Researcher: The binder covers the edge and face of a β-sheet, with nearby loops, on the methylated-DNA/protein-cysteine methyltransferase from Methylotuvimicrobium.

The target is: MPFIVHWVSECQGAKNIRILQTPAGKLSVQRCGEVICGIDWLPGGPVMVSSLDNDDKQSFDPVENYWREPNAIVELKLLRRGSPFVQTVQDALLRIPFGTTLTYKDLAKVLDSAPRAVGGACRRNDYPLIVPCHRVVSVTGPGGYSGQTQGESMAVKLQLLAFEASFNQ

The starting minibinder, our first template, is: MRRYPLELDFEGYLIEVWLYVDDETGRPFFKFKPTGPSPGPVSREFLRDFFEELPRYIPVILRRLR

Structure prediction before any mutation:
């Protein structure tokens, strides 16, 4: 998939915060210099607006290529966080291709771990969207997403999954 | 009363958000001020809706600054 993540161990400089209007909702992207140090879905969930594609837009965050040009390669620097186990889960998540999913059991088996431990690490994902925890589902349905309220968080996950499914049809 | 500036870039529209703590109650409140031109295609309606919802966004954003 088009996000190539370069992990860095530190970043310097003032934080800047960009809020992106996306089909899945408003996305906060926090950077320290050029290094992404946190991503959050903001309250409100997806907006059912078909006019988010605007070719007249003068400025574009590379993260937005997820929707604009899903085949384009985007290289991003992310601040490495979390325990060694969380980092291992993040690396495994990054291997899940656009438009595909794994179950929590599948991912736990790959990591020689337990589904509950993997689920916890997914909920602690500091970089939703880029580190694609939305591509991990439960055996009986989509599972949870990002520790948000059930309605809005689940709506974001479903929108991302639907977008990825529809793009390759 | 302590000022804690936070600059947001909403689709090219720059906004300063200042966090204050009420000296008597200890409760936080926010003030915000546009600080630059918006080079993006953000409509006036989206900006109005954004500012109405901004108080809901700030706690989420600030969570990572701790």
């Amino acid at each position: 998939m088009p996000f190539i993540v370069h992990w860095v161990s530190e970043c310097q400089g003032a934080k800047n915060i960009r809020i992106l209007q996306t089909p899945a909702g408003k996305l906060s992207v926090q950077r320290c210099g050029e290094v992404i140090c946190g991503i959050d879905w903001l309250p409100g969930g997806p907006v059912m607006v078909s006019s988010l594609d605007n070719d007249d837009k003068q400025s574009f965050d590379p993260v937005e290529n997820y929707w604009r040009e899903p085949n384009a390669i985007v290289e991003l620097k992310l601040l490495r966080r979390g325990s060694p186990f969380v980092q291992t889960v993040q690396d495994a998540l990054l291997r899940i291709p656009f438009g595909t999913t794994l179950t929590y059991k599948d991912l736990a088996k790959v990591l020689d771990s337990a589904p509950r431990a993997v689920g916890g690490a997914c909920r602690r994902n500091d970089y939703p969207l880029i580190v694609p925890c939305h591509r991990v589902v439960s055996v009986t349905g989509p599972g949870g997403y990002s520790g948000q309220t059930q309605g809005e968080s689940m709506a974001v996950k479903l929108q991302l999954l639907a977008f990825e499914a529809s793009f390759n049809q | 009363m302590r000022r804690y500036p936070l600059e947001l870039d909403f689709e090219g529209y720059l906004i300063e958000v200042w966090l204050y703590v009420d000296d008597e109650t200890g409760r936080p409140f926010f003030k915000f001020k546009p600080t630059g031109p918006s080079p993006g295609p953000v409509s006036r309606e989206f900006l109005r809706d954004f500012f109405e919802e901004l108080p809901r966004y700030i706690p989420v954003i600030l969570r990572r600054l701790r």

How do they meet?

Modeller: The structures and binding effects here are a model's plausible estimates, not measurements. The binder's first strand pairs with the target backbone at I17 and I19. Its helix lies across the sheet, where binder R64 forms salt bridges with target D40 and D126.

Researcher: What do the binder substitutions L6Y, E11Y and I61R do?

Modeller: Predicted affinity falls sharply, with no reliable pose. Binder L6 and I61 originally rest against target I17, and binder E11 pairs with target K57. Bulk and charge may suit that isoleucine poorly, though the three effects cannot be separated.

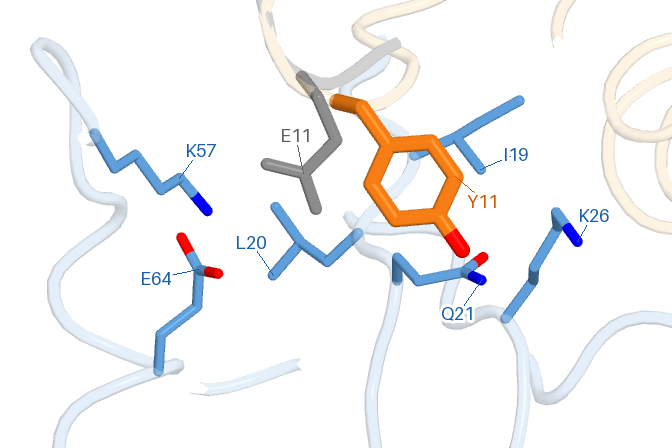
E11Y overlaid on the template pose near target Q21 and K57, with the old side chain gray, the new orange and target residues blue. Throughout, dashed lines are the polar contacts of just the one model drawn; a bond that most other predictions lack is treated as absent in the text.

Researcher: And P5K, L6V and V17A?

Modeller: This trial comes out ahead in the prediction and becomes the template. Binder K5 gains a backbone hydrogen bond to target I17, and binder V6 reaches target I19 as well as I17. The strand slides, so binder E7 takes over from D9 in bonding to target I17 and R18. Proline lacks an amide hydrogen, so its removal plausibly helps strand pairing. Binder position 17 has no steady contact either way.

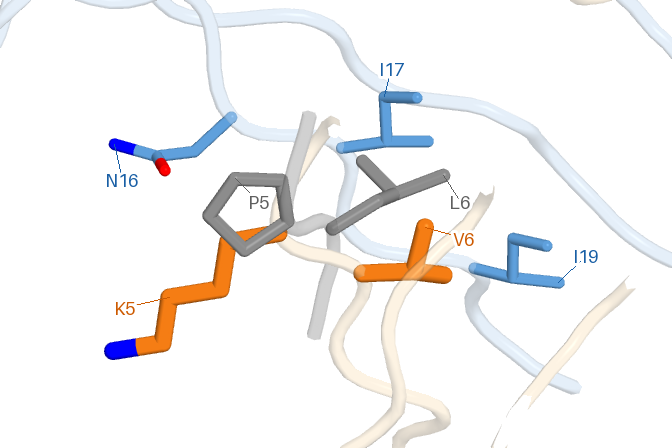
L6V and P5K near target N16, I17 and I19, with the old binder overlaid on the new pose.

Researcher: What about L8F, R63M and R64F?

Modeller: The variant is predicted to bind more weakly. Binder position 8 still meets target I19, but both arginines' salt bridges to target D40 vanish, as does the one to target D126. Binder F64 lies against target I17, Q30 and C37, apparently a poor exchange for charge pairing.

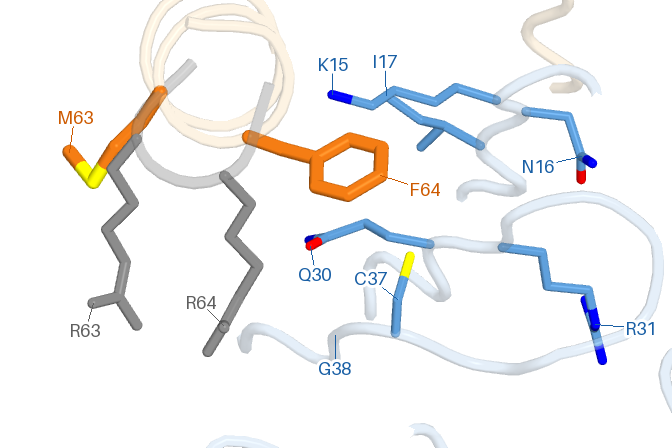
R64F and R63M, with target I17, Q30 and C37.

Researcher: How do E11Q, L14V and Y57S fare?

Modeller: Predicted affinity is much lower, and the placement is uncertain. In the template, binder E11 hydrogen-bonds to target S50, and binder Y57 covers target K26, L42 and P43. Serine is probably too small to replace that ring.

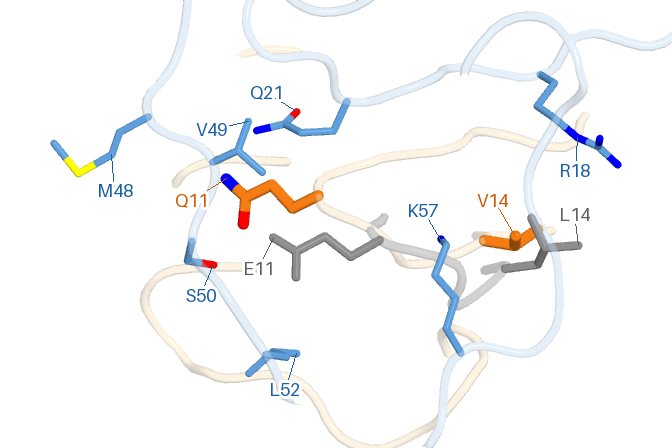
E11Q and L14V overlaid on the template pose near target R18 and S50.

Researcher: Take E11M, L19I and R66Q.

Modeller: The set is computed to be unfavorable. Binder M11 loses the hydrogen bond to target S50, while the other two give up only glancing contacts. The pose shifts and binder K5 unpairs from target I17, which may explain the decline.

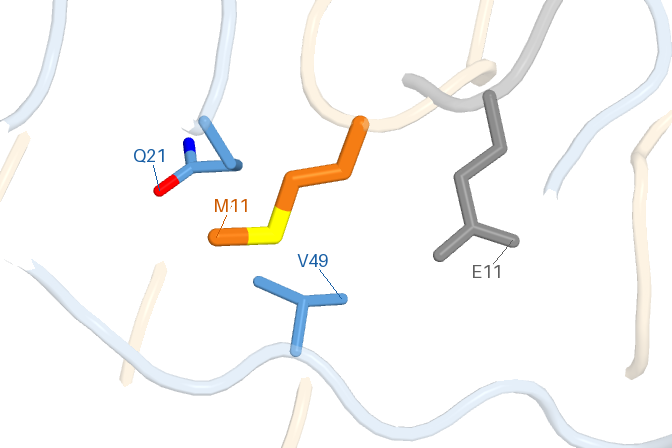
E11M near target Q21 and V49, with the old binder overlaid on the new pose.

Researcher: What happens with E11V, R63Y and L65G?

Modeller: They come out far behind in the prediction, without a dependable pose. The binder loses side chains that bond to target S50 and D40, and a leucine lying against target K15, I17 and Q30. Glycine might also loosen the helix end.

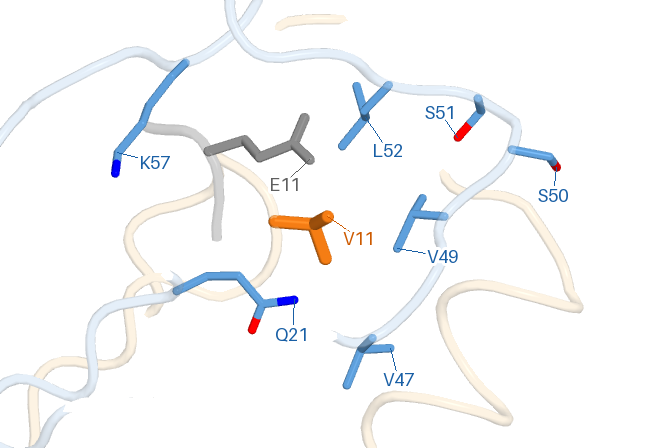
E11V near target Q21, S50 and K57.

Researcher: And K5L, E11A and L65P?

Modeller: Predicted affinity falls. Binder L5 keeps the backbone bond to target I17 and adds contact with target N16. The cost more likely comes from binder A11 losing target S50, or binder P65 merely grazing target K15.

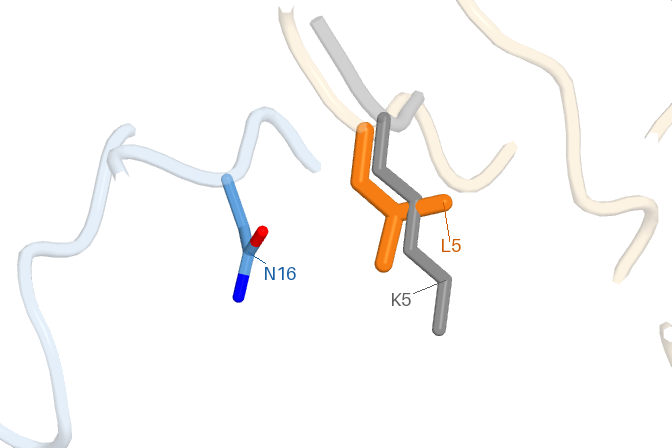
K5L beside target N16.

Researcher: What of V6I, R56L and L65I?

Modeller: This design is predicted to bind far more weakly. Binder I6 keeps target I17 but loses I19, binder L56 cannot form the salt bridge to target E152, and binder I65 only brushes target I17 and Q30. Any of these losses could contribute.

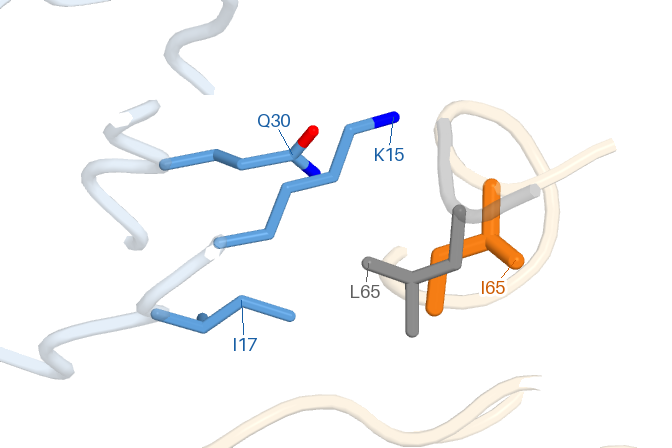
L65I near target K15, I17 and Q30.

Researcher: Consider E7W, D9M and R64K.

Modeller: The combination is computed to be strongly unfavorable, with no trustworthy pose. Tryptophan cannot reproduce binder E7's salt bridge to target R18. Lysine keeps binder R64's charge but lacks its branched guanidinium group, which may be needed to engage target I39, D40 and D126 together.

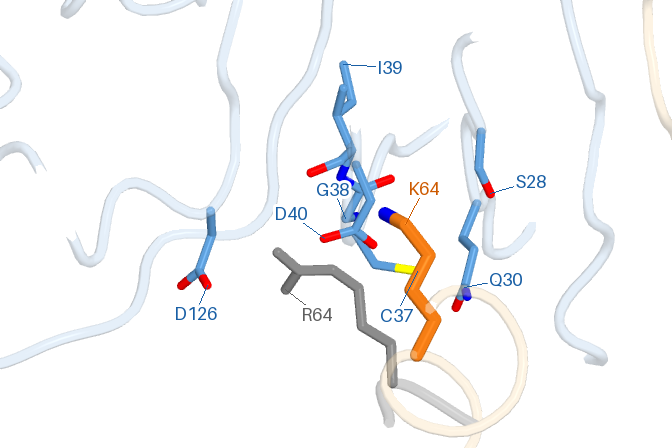
R64K overlaid on the template pose near target I39, D40 and D126.

Researcher: How about Y4S, G12A and I61Q?

Modeller: Predicted affinity falls steeply, leaving the pose unresolved. Binder Y4 and G12 only skim the target, and binder I61 bonds to target Q30 through its backbone, so the template's contacts offer little explanation.

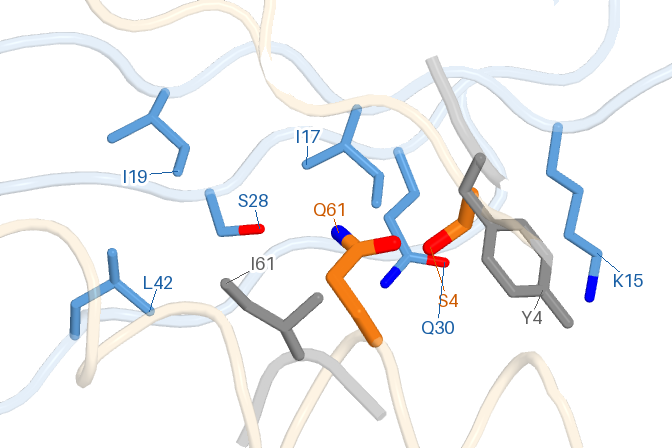
I61Q and Y4S overlaid on the template pose near target K15, I17 and Q30.

Researcher: And L8I, V42T and I61V?

Modeller: Predicted affinity is lower. Binder I8 retains target I19, binder V61 adds target I17, and binder T42 loses a faint touch on target L52. The salt bridge to target R18 moves from binder E7 to D9, but no clear cause emerges.

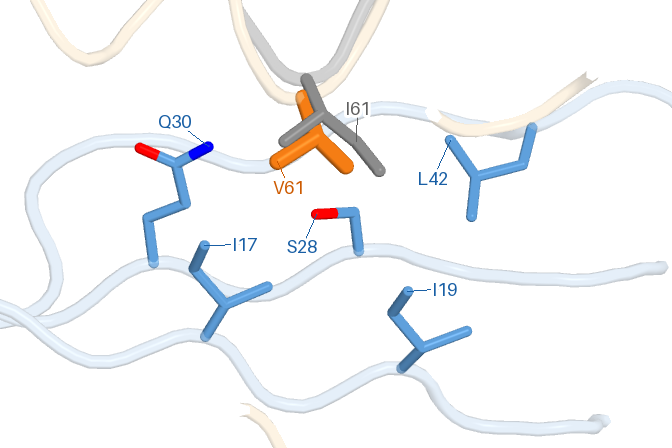
I61V near target I17, I19 and Q30.

Researcher: What follows from D9N, L14E and I61Y?

Modeller: The trial lands far behind in the prediction, with no settled placement. In the template, binder D9 and L14 lie by target R18, and binder I61 bonds to target Q30. Tyrosine might crowd the helix against the sheet, though that is conjecture.

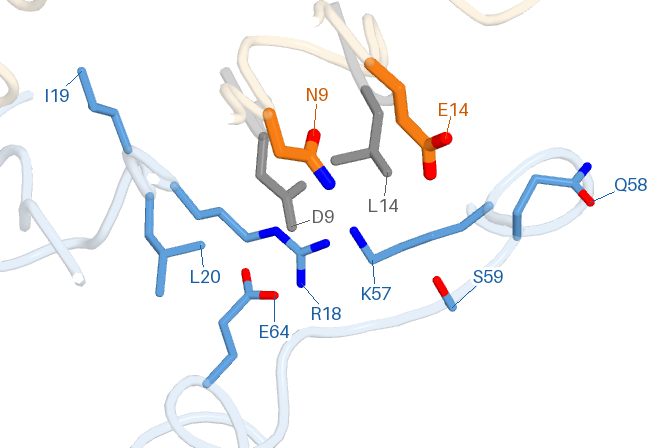
D9N and L14E overlaid on the template pose near target R18, L20 and E64.

Researcher: What about E7M, L19E and V60F?

Modeller: Predicted affinity is far lower. Binder F60 meets target D40, L42 and P43 just as valine does, but binder M7 loses the salt bridge to target R18 and backbone pairing with target I19 as the pose shifts. Binder E19 has no steady target contact, and its charge could disturb the binder's own fold.

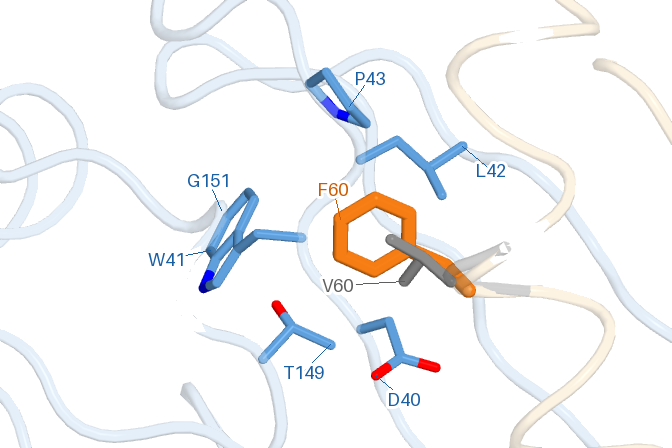
V60F beside target D40, L42 and P43.

Researcher: How do D9V, Y13H and L65I fare?

Modeller: Predicted affinity rises greatly, and this becomes the template. Binder D9 sits near the like charge of target E64, whereas binder V9 rests against target Q21 and F60. Removing repulsion while adding a strand-friendly, nonpolar side chain is a plausible reason, and binder K5 also gains backbone pairing with target K15. Binder H13 and I65 touch less than their predecessors, but no substitution is tested alone.

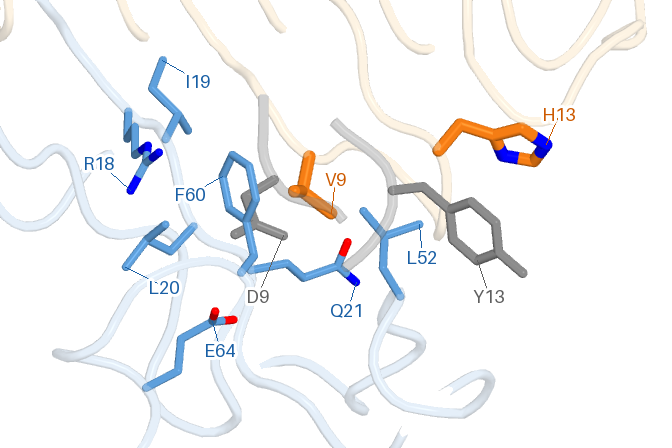
D9V and Y13H, with target Q21, F60 and E64.

Researcher: And R3K, E11R and I15L?

Modeller: They come out behind in the prediction. Binder R11 keeps the backbone hydrogen bond to target Q21, and the other two positions have no steady contact before or after. Binder Y4 and E7 lose packing with target I17 and F60 respectively, so the effect may be indirect.

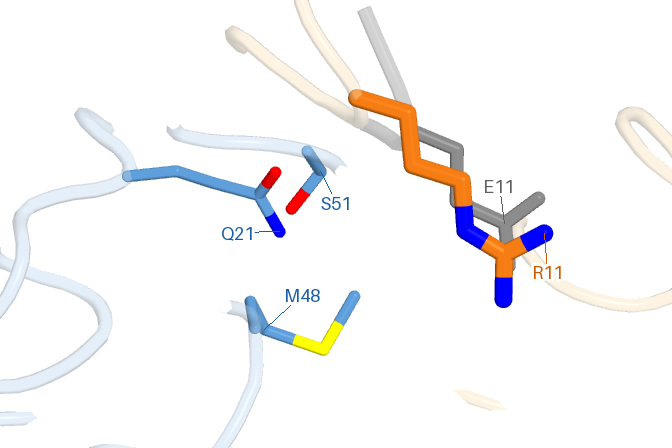
E11R near target Q21, M48 and S51.

Researcher: What do V9Y, L14M and R66D do?

Modeller: The variant is predicted to bind more weakly. Binder Y9 trades target Q21 and F60 for R18, L20 and S59, and binder positions 7 and 14 also lose target F60. Uncovering that ring seems a likelier cause than binder D66 losing a light touch on target K15.

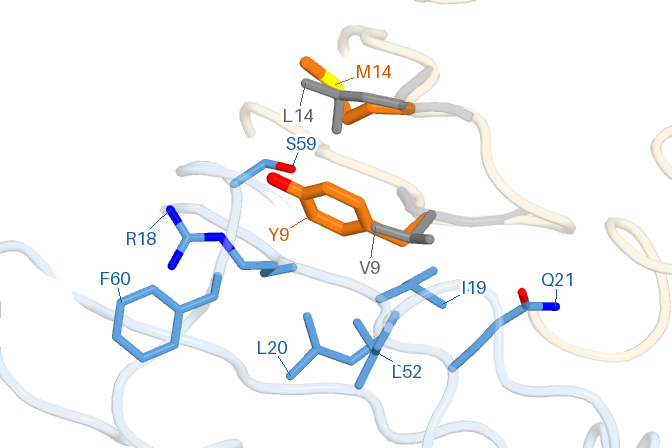
V9Y and L14M near target R18, L20, S59 and F60.

Researcher: Take K5L, V6R and V9I.

Modeller: These are computed to be very unfavorable, and no credible pose remains. Binder K5 pairs through its backbone, which leucine can also do, and isoleucine keeps binder position 9 nonpolar. Arginine replacing binder V6 against target I17 is therefore the main suspect.

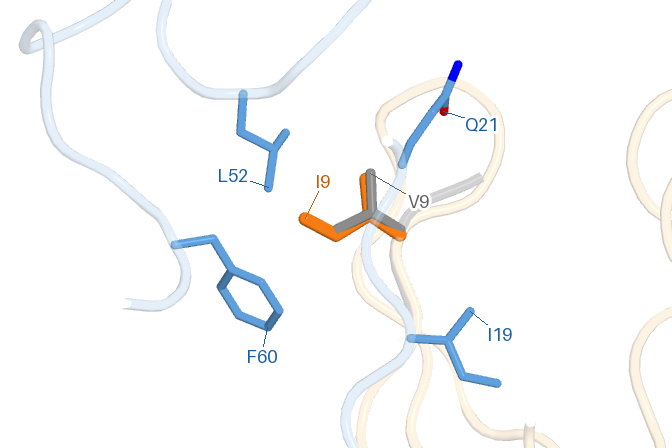
V9I overlaid on the template pose near target I19, Q21 and F60.

Researcher: What about V9M, F10T and R56H?

Modeller: Predicted affinity falls a long way. The pose shifts, although binder M9 still reaches target F60. Binder T10 meets target Q21 instead of K26, and binder H56 keeps target P43 but loses the salt bridge to E152. Those losses may outweigh methionine's broader contact.

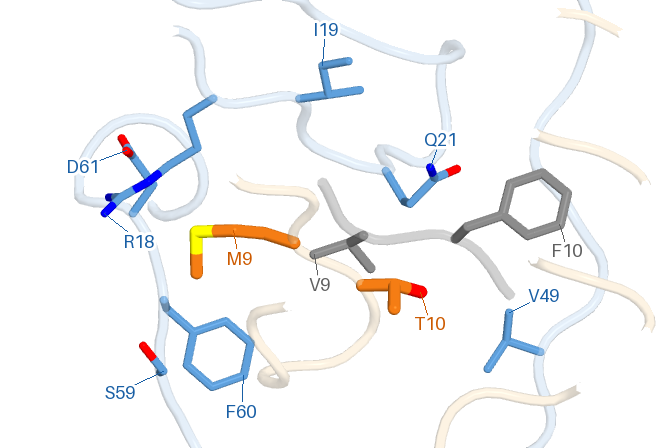
V9M and F10T near target R18, Q21 and F60.

Researcher: And E11F, L14W and R64H?

Modeller: This trial is predicted to bind much more weakly. In a shifted pose, binder F11 lies against target Q21, V49 and L52, and binder W14 retains target F60. Binder H64 hydrogen-bonds to target D40, but the salt bridges to target D40 and D126 are gone, and aromatic packing apparently cannot compensate.

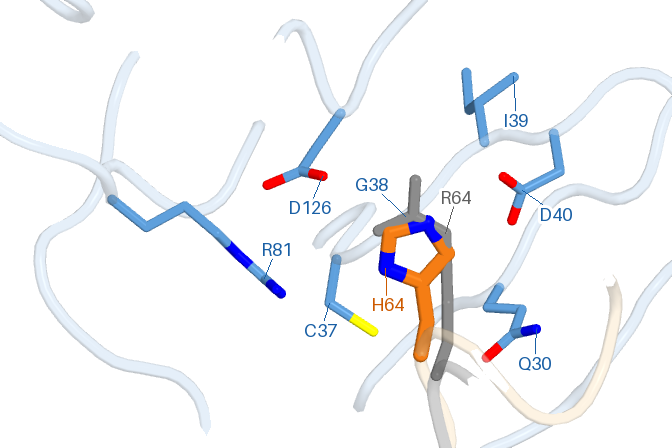
R64H near target G38, D40 and D126.

Researcher: Which design is best overall?

Modeller: The one carrying P5K, L6V, D9V, Y13H, V17A and L65I, with a confidently modelled interface and a predicted affinity far higher than the start's.

Its sequence is: MRRYKVELVFEGHLIEAWLYVDDETGRPFFKFKPTGPSPGPVSREFLRDFFEELPRYIPVILRRIR

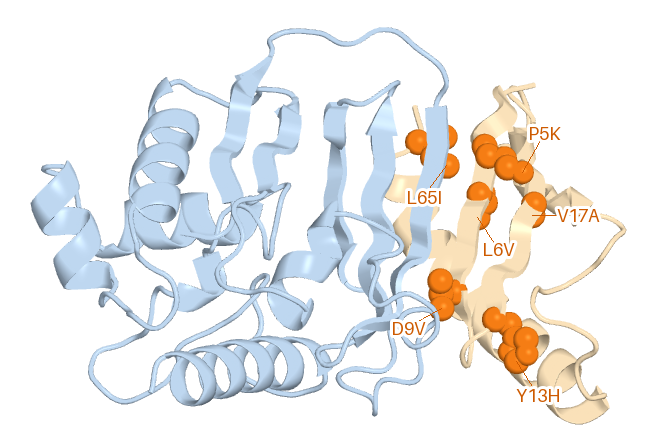
The final complex, with the target pale blue, the binder pale orange and side chains that differ from the start as orange spheres.

Researcher: What does this target want from a binder?

Modeller: The predictions favor a strand whose positions 5, 7 and 9 pair with the target backbone at K15, I17 and I19. Nonpolar binder V6 and L8 cover target I17 and I19, acidic binder E7 meets target R18, and binder V9 and L14 cover target F60. Aromatic binder F10 and Y57 lie against target K26, and binder V60 against target L42. The favored helix has arginine at 56 for target E152 and at 64 for target D40 and D126.

Because the substitutions come in groups, each preference is an inference. Still, the predictions argue against proline in the pairing strand, an acid near target E64, bulky or charged residues at binder positions 6 and 61, and replacing binder E11, R56 or R64.